Scientist: A tryptophan on a helix marks this site on large ribosomal subunit protein eL31, from the TACK group of archaea. The binder is a nanobody.

The target sequence is: MSEEKEKSKSEEEKAVKAEAKKEIVEERIYTVPLSRAWIMPVTKRAPRAIRILKAFIKRHMKADEGSIVISNEVNEEIWSRGIEKPPRKIRVKAAKDKDGIVTVYLAEGD

The starting design is: QLQLVESGGGLVQPGGSLRLSCEASGSNFRLYAMAWYRQAPGKQRELVAWISDNSFAAYADSVKGRFTISRDNAKNTVYLQMNSLRPEDTAIYYCAAEYYDYYYPIMHWGKGTPVTVSS

Predicted starting complex, target first:
């Protein structure tokens, strides 16, 4: 009884997690250099850093630009010190699903 | 080719509100990050607000809590709602759109719409 309950609950939790995640067909961790954003006038640096990140993902994961989704946590990291001071690099996890959509998250720990 | 037309500027008293609009003509508006910049006389052009193609918004510190950027991809339009206006907000406001090819970033600018905040 208890073992079947815990086993059933564990299987249910795994199924929900798998269903919510959709089929991920490719997942990569990158350290993306953003230092080229700093050659821009200070008022354009953070937006440029976002575009550099998207271009990197487009090239390295062969994604269409319209199919790249930058998560809120990545946006917040790039904008965290204001428009003029994006990070010089960012560590991300890029996950491509079966439809070719690539979602970009912050990478957890190394 | 993306063309941008701003509207909604004018004269307003301190504490008042204005809503700026920027209508884009051209294809692929949804792929552009959109921004509002402003330039006051004798000053350099500065970013006011930016909105990603996924609708994440960011703001200059001087306008946080008073200005709101939004976009409507169905109407190819970006907005700037400006509340609690101050004389320091007096400037020409420019709409900008940015789309990157891998090798050749493309940035488009509107002609600007003047905003004057004065008693």
């Amino acid at each position: 009884m208890s073992e079947e309950k815990e086993k059933s609950k564990s299987e249910e939790e795994k199924a929900v997690k798998a269903e919510a995640k959709k089929e991920i067909v490719e997942e990569r961790i990158y350290t993306v250099p953003l230092s080229r954003a700093w050659i821009m006038p200070v008022t354009k640096r953070a937006p440029r850093a976002i575009r550099i990140l998207k271009a990197f993902i487009k090239r390295h994961m062969k994604a269409d630009e319209g199919s790249i989704v930058i998560s809120n946590e990545v946006n917040e990291e790039i904008w965290s010190r204001g428009i003029e001071k994006p990070p010089r690099k960012i560590r991300v996890k890029a996950a491509k699903d079966k439809d070719g959509i690539v979602t970009v998250y912050l990478a957890e720990g190394d | 080719q993306l063309q941008l037309v701003e509207s909604g500027g004018g004269l307003v008293q301190p504490g008042g509100s204005l809503r700026l609009s920027c209508e884009a003509s051209g294809s692929n508006f949804r792929l552009y990050a959109m921004a509002w910049y402003r330039q006051a006389p004798g000053k350099q052009r500065e970013l006011v607000a930016w909105i990603s193609d996924n609708s994440f918004a960011a703001y200059a510190d001087s306008v946080k809590g008073r200005f709101t950027i939004s976009r409507d991809n169905a109407k190819n339009t970006v907005y700037l709602q400006m509340n609690s206006l101050r004389p320091e907000d007096t400037a020409i406001y420019y709409c900008a759109a940015e789309y990157y090819d891998y090798y050749y970033p493309i940035m488009h600018w509107g002609k600007g719409t003047p905003v004057t905040v004065s008693s």

How do they meet?

Colleague: That tryptophan, the target's W79, lies against the binder's framework L47 and its CDR2 residues W50, F56 and A58. CDR3 faces a largely basic patch including target K44, R48 and R51. Numbering runs sequentially along each chain, without an antibody scheme. Every structure and binding effect we discuss is computed, not measured.

Scientist: The first trial pairs W50I in CDR2 with M107W in CDR3. What happens?

Colleague: The pair is predicted to destabilize the complex greatly. W50 rests against target P47, I50 and W79, and M107 against K44. Isoleucine may be too small for that hydrophobic patch, but the variant has no reliable pose, and neither swap is tested alone.

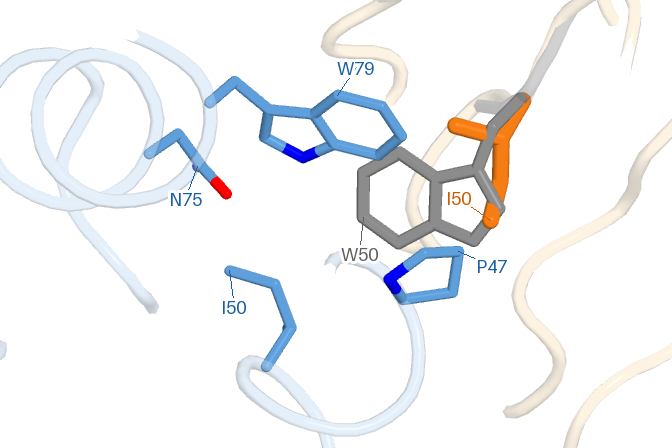
W50I is overlaid on the earlier pose near target P47, I50 and W79, with the old side chain gray, the new one orange and target residues blue. Throughout, dashed lines are the polar contacts of just the one model drawn; some don't hold up in repeat predictions, and the text doesn't count them.

Scientist: What about N54Q and A58G, both in CDR2?

Colleague: The modelled interface deteriorates sharply. N54 touches target V69 and hydrogen-bonds to the I70 backbone, while A58 meets W79. Glutamine may overreach and glycine removes a methyl group, though the variant's placement is too uncertain to tell which matters.

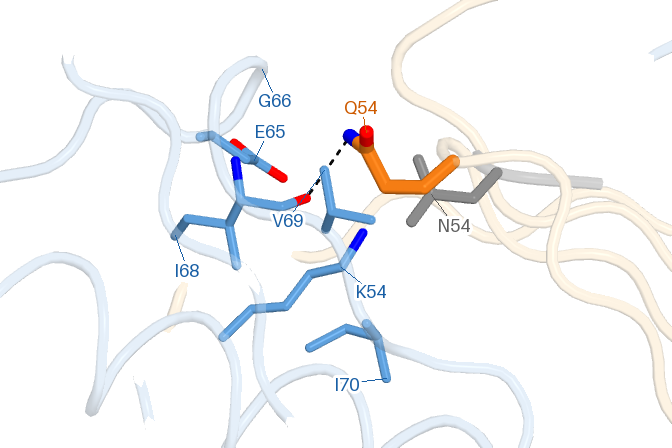
N54Q is shown near target I68, V69 and I70.

Scientist: And D101Y with M107E in CDR3?

Colleague: That is a better predicted binder, and it becomes the working design. D101 has no steady partner, whereas Y101 lies against target K54, E65 and G66 and hydrogen-bonds to the G66 backbone. E107 turns packing against target K44 into a salt bridge. Added surface and charge pairing could both contribute.

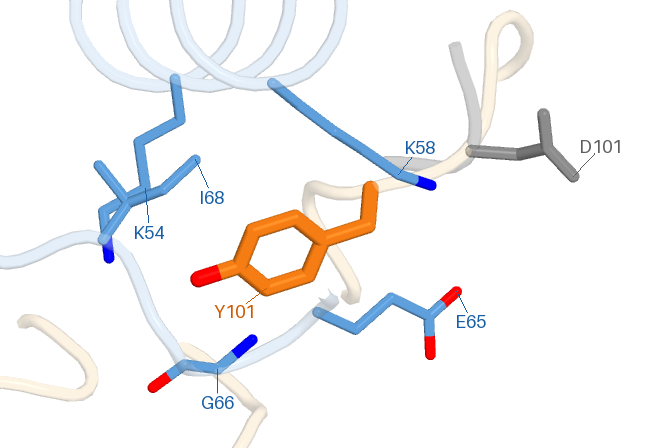
D101Y is shown with target K54, E65 and G66.

Scientist: From there, how do Y100I and Y101R fare?

Colleague: They are predicted to be deleterious. Y100 spans target I50, R51 and K54, but isoleucine keeps only R51. R101 holds no lasting contact, perhaps because nearby target lysines repel it.

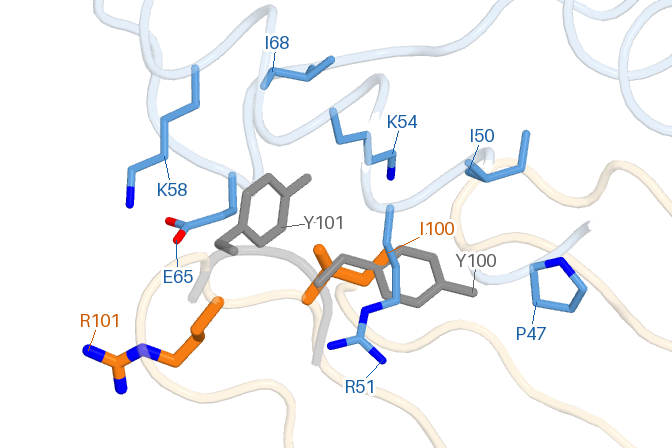
Y100I and Y101R appear beside target I50, R51, K54 and E65.

Scientist: What if the swaps are Y100W and Y101Q?

Colleague: The modelled interface deteriorates. W100 meets target R48 and R51, leaving I50 and K54, and Q101 finds no stable partner. Glutamine is uncharged, so losing the ring's packing may be a cost shared with the previous trial.

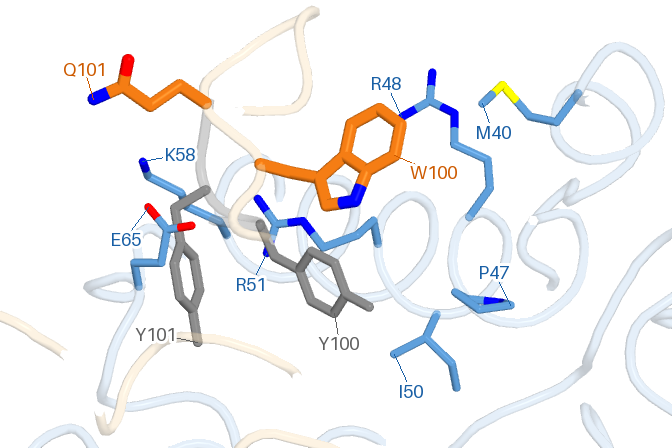
Y100W and Y101Q appear with target R48, R51 and E65.

Scientist: How about F56S in CDR2 with Y101W?

Colleague: This is a much poorer predicted binder, with no dependable pose. F56 covers N72, N75, E76 and W79 on a target helix, which serine is probably too small to do. The effect of replacing Y101 cannot be separated out.

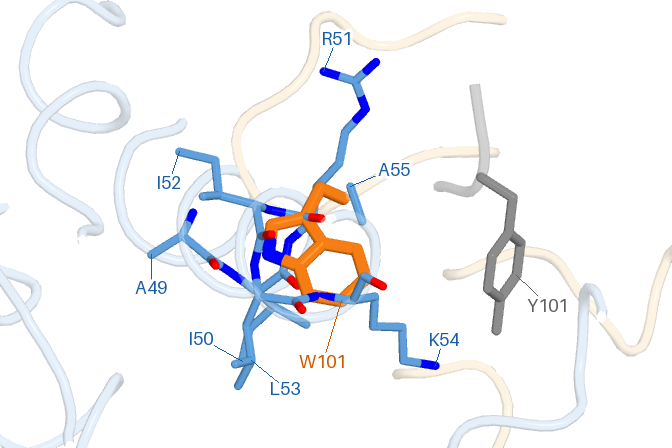
Y101W is overlaid on the earlier pose, with target R51, K54 and A55.

Scientist: And F56I together with E98D in CDR3?

Colleague: They are predicted to be strongly deleterious, and the binder cannot be placed with confidence. E98 only grazes target P47 here, so I suspect the loss of the flat F56 ring, although the shorter acid may also matter.

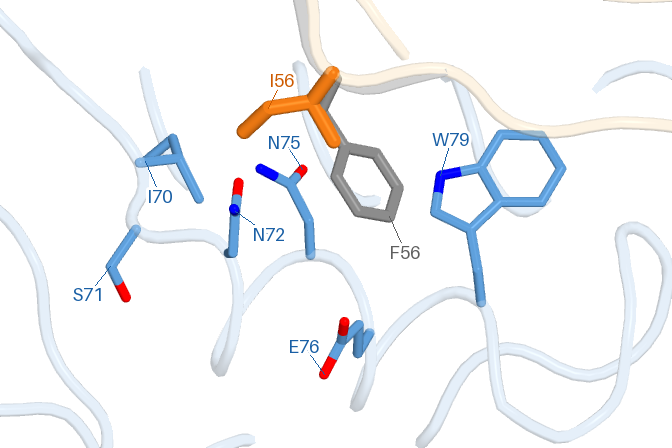
F56I is superimposed on the earlier pose beside target N75, E76 and W79.

Scientist: What do D53E in CDR2 and Y100V do?

Colleague: They are predicted to destabilize the complex severely. E53 retains the salt bridge to target K54, but the binder's neighboring N54 loses target V69 and I70, so the longer acid may displace the loop. V100 keeps target K54 while giving up I50 and R51.

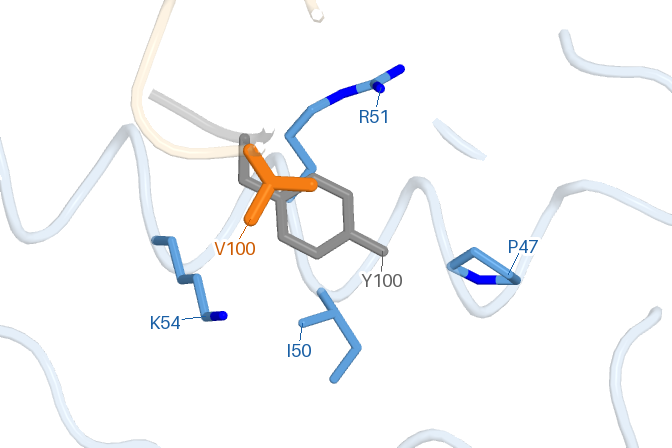
Y100V is shown near target I50, R51 and K54.

Scientist: What comes of Y102S and Y103E, further along CDR3?

Colleague: The modelled interface improves, and both swaps enter the working design. Each position hydrogen-bonds to target R51 through its own backbone before and after, so the contacts don't explain the gain. Extra negative charge may suit this basic surface.

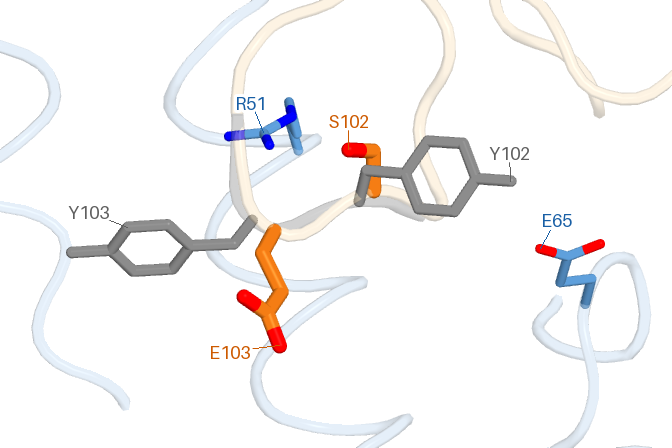
Y102S and Y103E are drawn with target R51 and E65.

Scientist: How does N54S with Y101E compare?

Colleague: It is a poorer predicted binder. S54 merely brushes the target, losing asparagine's hydrogen bonds to K54 and the I70 backbone. E101 makes a salt bridge to target K54 where tyrosine makes a hydrogen bond, but that apparently fails to compensate.

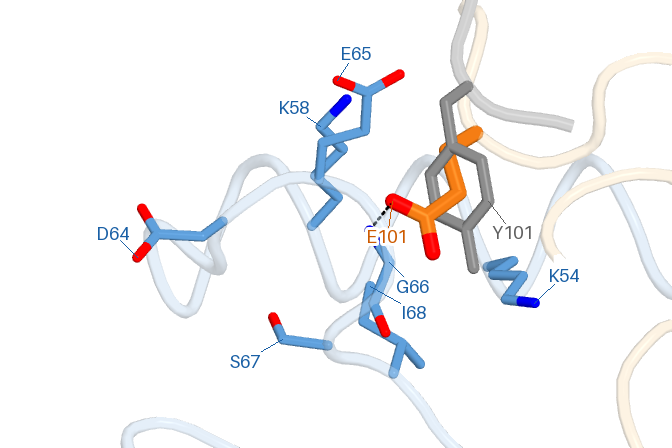
Y101E is drawn among target K54, K58, E65 and G66.

Scientist: And Y99V plus P105G in CDR3?

Colleague: Together they are predicted to be deleterious. Both new residues form backbone hydrogen bonds to target R51, but the Y99 bond to E65 goes, as do the binder's N54 hydrogen bonds. Its E103 and Y104 now reach target R36, suggesting a shifted fit, possibly from a looser loop.

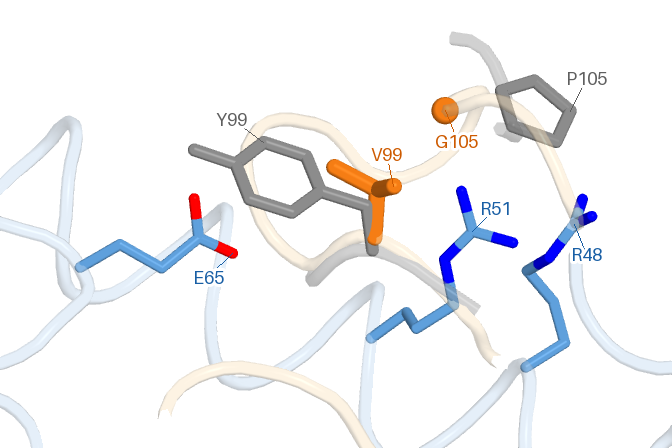
Y99V and P105G appear near target R48, R51 and E65.

Scientist: What about S102E with P105Y?

Colleague: The modelled interface deteriorates. E102 trades a backbone bond to target R51 for a salt bridge with K58, and Y105 hydrogen-bonds to K44, where proline only skims R48 and R51. However, Y100 loses target I50 and K54, and Y101 loses E65, which may outweigh the additions.

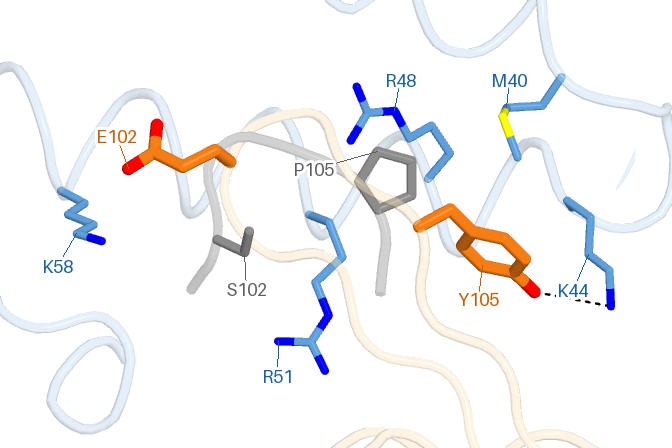
S102E and P105Y are shown with target K44, R51 and K58.

Scientist: Suppose N54P accompanies Y99V?

Colleague: That gives a far poorer predicted binder whose pose is unresolved. Proline cannot reproduce the N54 side chain's hydrogen bonds and may distort CDR2. Valine lacks the hydroxyl that Y99 can offer target E65.

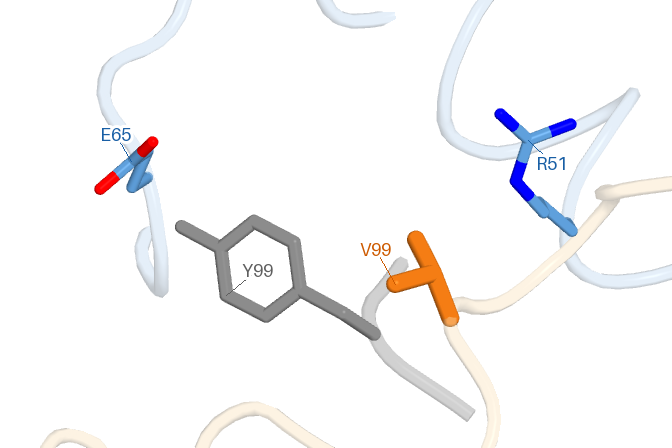
Y99V is laid over the earlier pose near target R51 and E65.

Scientist: How do Y99M and Y100L fare?

Colleague: They are predicted to stabilize the complex, and the working design takes both. M99 gives up the hydrogen bond to target E65 and hardly makes contact. L100 holds target R51 and K54, though not I50, while Y101 gains a hydrogen bond to the target's I68 backbone. The pair may let the loop settle better.

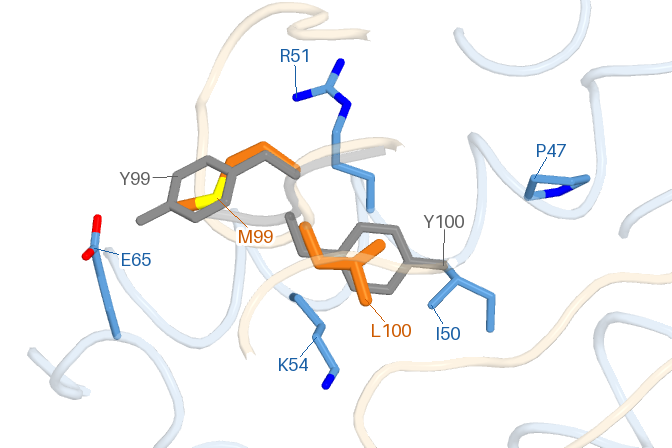
Y99M and Y100L appear beside target R51, K54 and E65.

Scientist: What follows from E98Y and S102E?

Colleague: They are predicted to destabilize the complex. In the working design, E98 forms salt bridges with target R48 and R51, whereas tyrosine only brushes K44. E102 keeps the backbone bond to target R51 but puts its charge near E65. Both lost attraction and added repulsion are plausible costs.

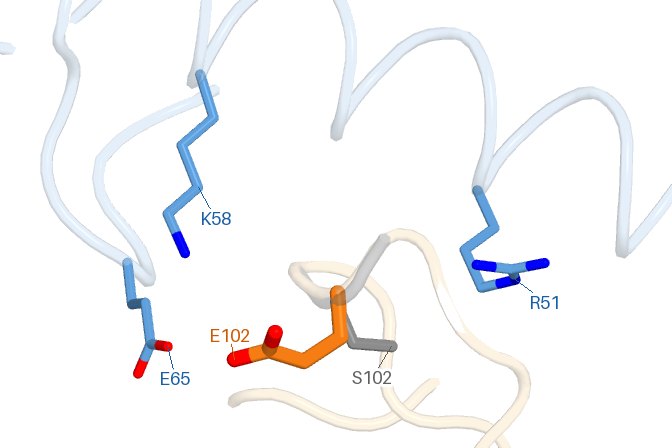
S102E is shown with target R51, K58 and E65.

Scientist: And N54K with E107W?

Colleague: The modelled interface deteriorates greatly. N54 hydrogen-bonds to target K54 and the I68 and I70 backbone, while the new lysine bonds to the G66 backbone instead. W107 forfeits the salt bridge to target K44. Both swaps also make the binder more positive, which probably suits this site poorly.

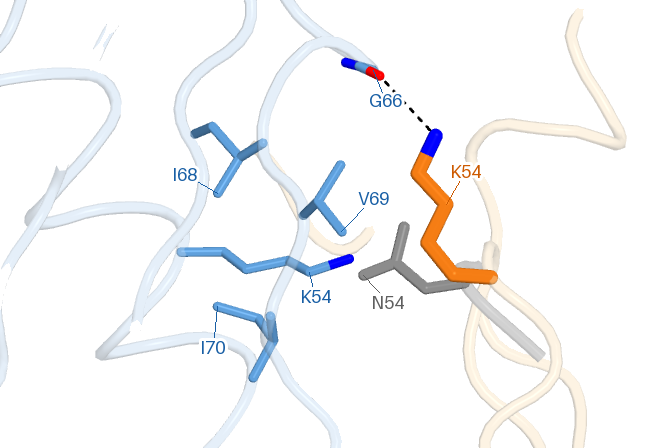
N54K is drawn near target K54, G66, I68 and I70.

Scientist: What about L31H in CDR1 with Y101L?

Colleague: The pair is predicted to be highly deleterious, leaving no trustworthy pose. L31 rests on target E65, and Y101 fits among K54, K58, E65, G66 and I68. Leucine lacks tyrosine's ring and hydroxyl, a likely cost, although histidine may share the blame.

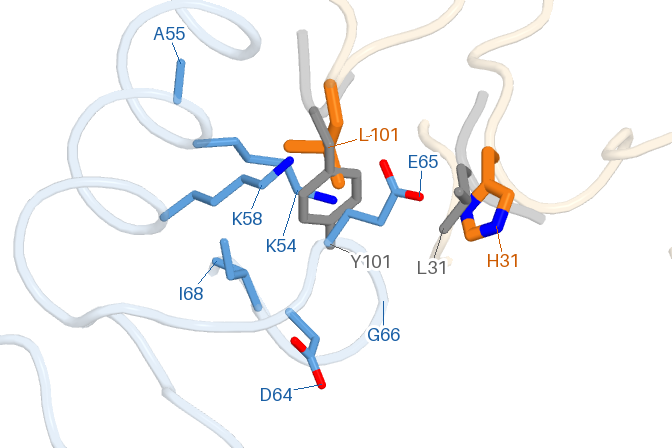
L31H and Y101L appear with target K54, K58, E65 and I68.

Scientist: How does the trial of N54R and E103D go?

Colleague: It yields a much poorer predicted binder, whose orientation is uncertain. Arginine may be too long for the place N54 occupies against the target strand, and aspartate may fall short of target R59, which E103 now pairs with.

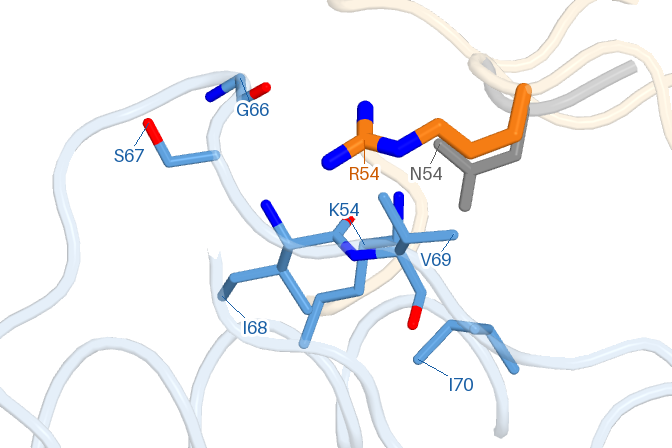
N54R is overlaid on the earlier pose beside target I68, V69 and I70.

Scientist: And Y101W with P105A?

Colleague: They are predicted to destabilize the complex strongly. W101 packs broadly but loses tyrosine's hydrogen bonds to target K54 and the I68 backbone. A105 makes only glancing contact with target R48, where proline packs, and the E103 bridge to R59 disappears. Extra bulk seems a poor substitute for those interactions.

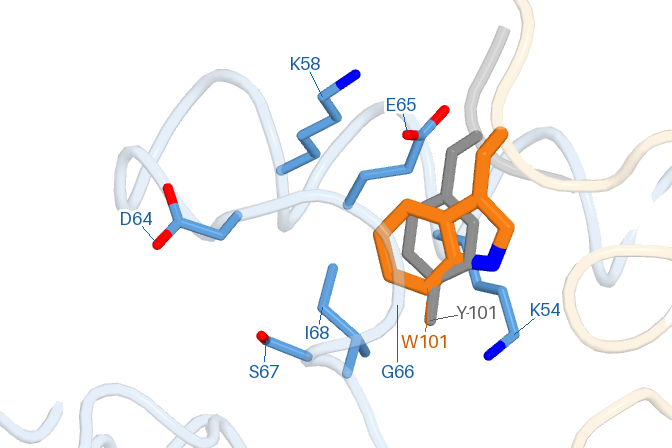
Y101W is shown among target K54, K58, S67 and I68.

Scientist: Which design comes out best overall?

Colleague: The one carrying Y99M, Y100L, D101Y, Y102S, Y103E and M107E. It is a far better predicted binder than the start, with a confidently modelled interface.

Its sequence is: QLQLVESGGGLVQPGGSLRLSCEASGSNFRLYAMAWYRQAPGKQRELVAWISDNSFAAYADSVKGRFTISRDNAKNTVYLQMNSLRPEDTAIYYCAAEMLYSEYPIEHWGKGTPVTVSS

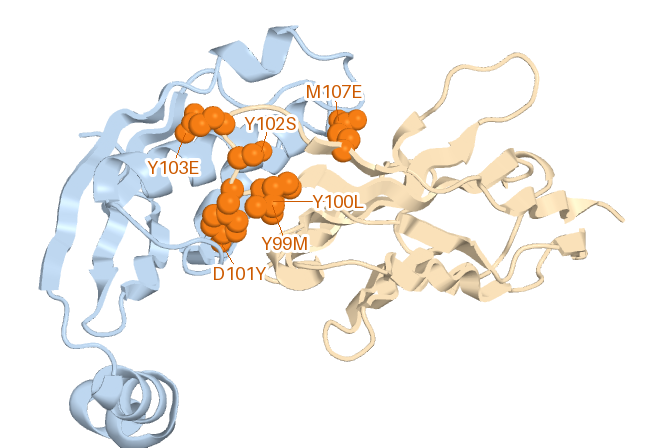
The whole final complex shows the target in pale blue and the binder in pale orange, with side chains that differ from the start as orange spheres.

Scientist: So what does this target want from a binder?

Colleague: The predictions favor a hydrophobic cradle for target W79, built from binder L47, A58 and the aromatic W50 and F56. Beside it they favor short polar side chains: D53 to pair with target K54, and N54 to hydrogen-bond to the strand backbone at I68 and I70.

In CDR3, they favor leucine at 100 against target R51 and K54, and tyrosine at 101 for packing and hydrogen bonding together. A small serine suffices at 102, where the backbone makes the contact, and P105 rests on target R48. Acids suit positions facing the target's positive charges: E98 with R48 and R51, E103 with R59, and E107 with K44.

Since the swaps come in pairs, individual preferences remain inferences. Still, the predictions argue against removing the CDR2 aromatics, replacing N54 or Y101, putting bulky rings in place of salt-bridging acids, or adding an acid at 102, where it can approach target E65.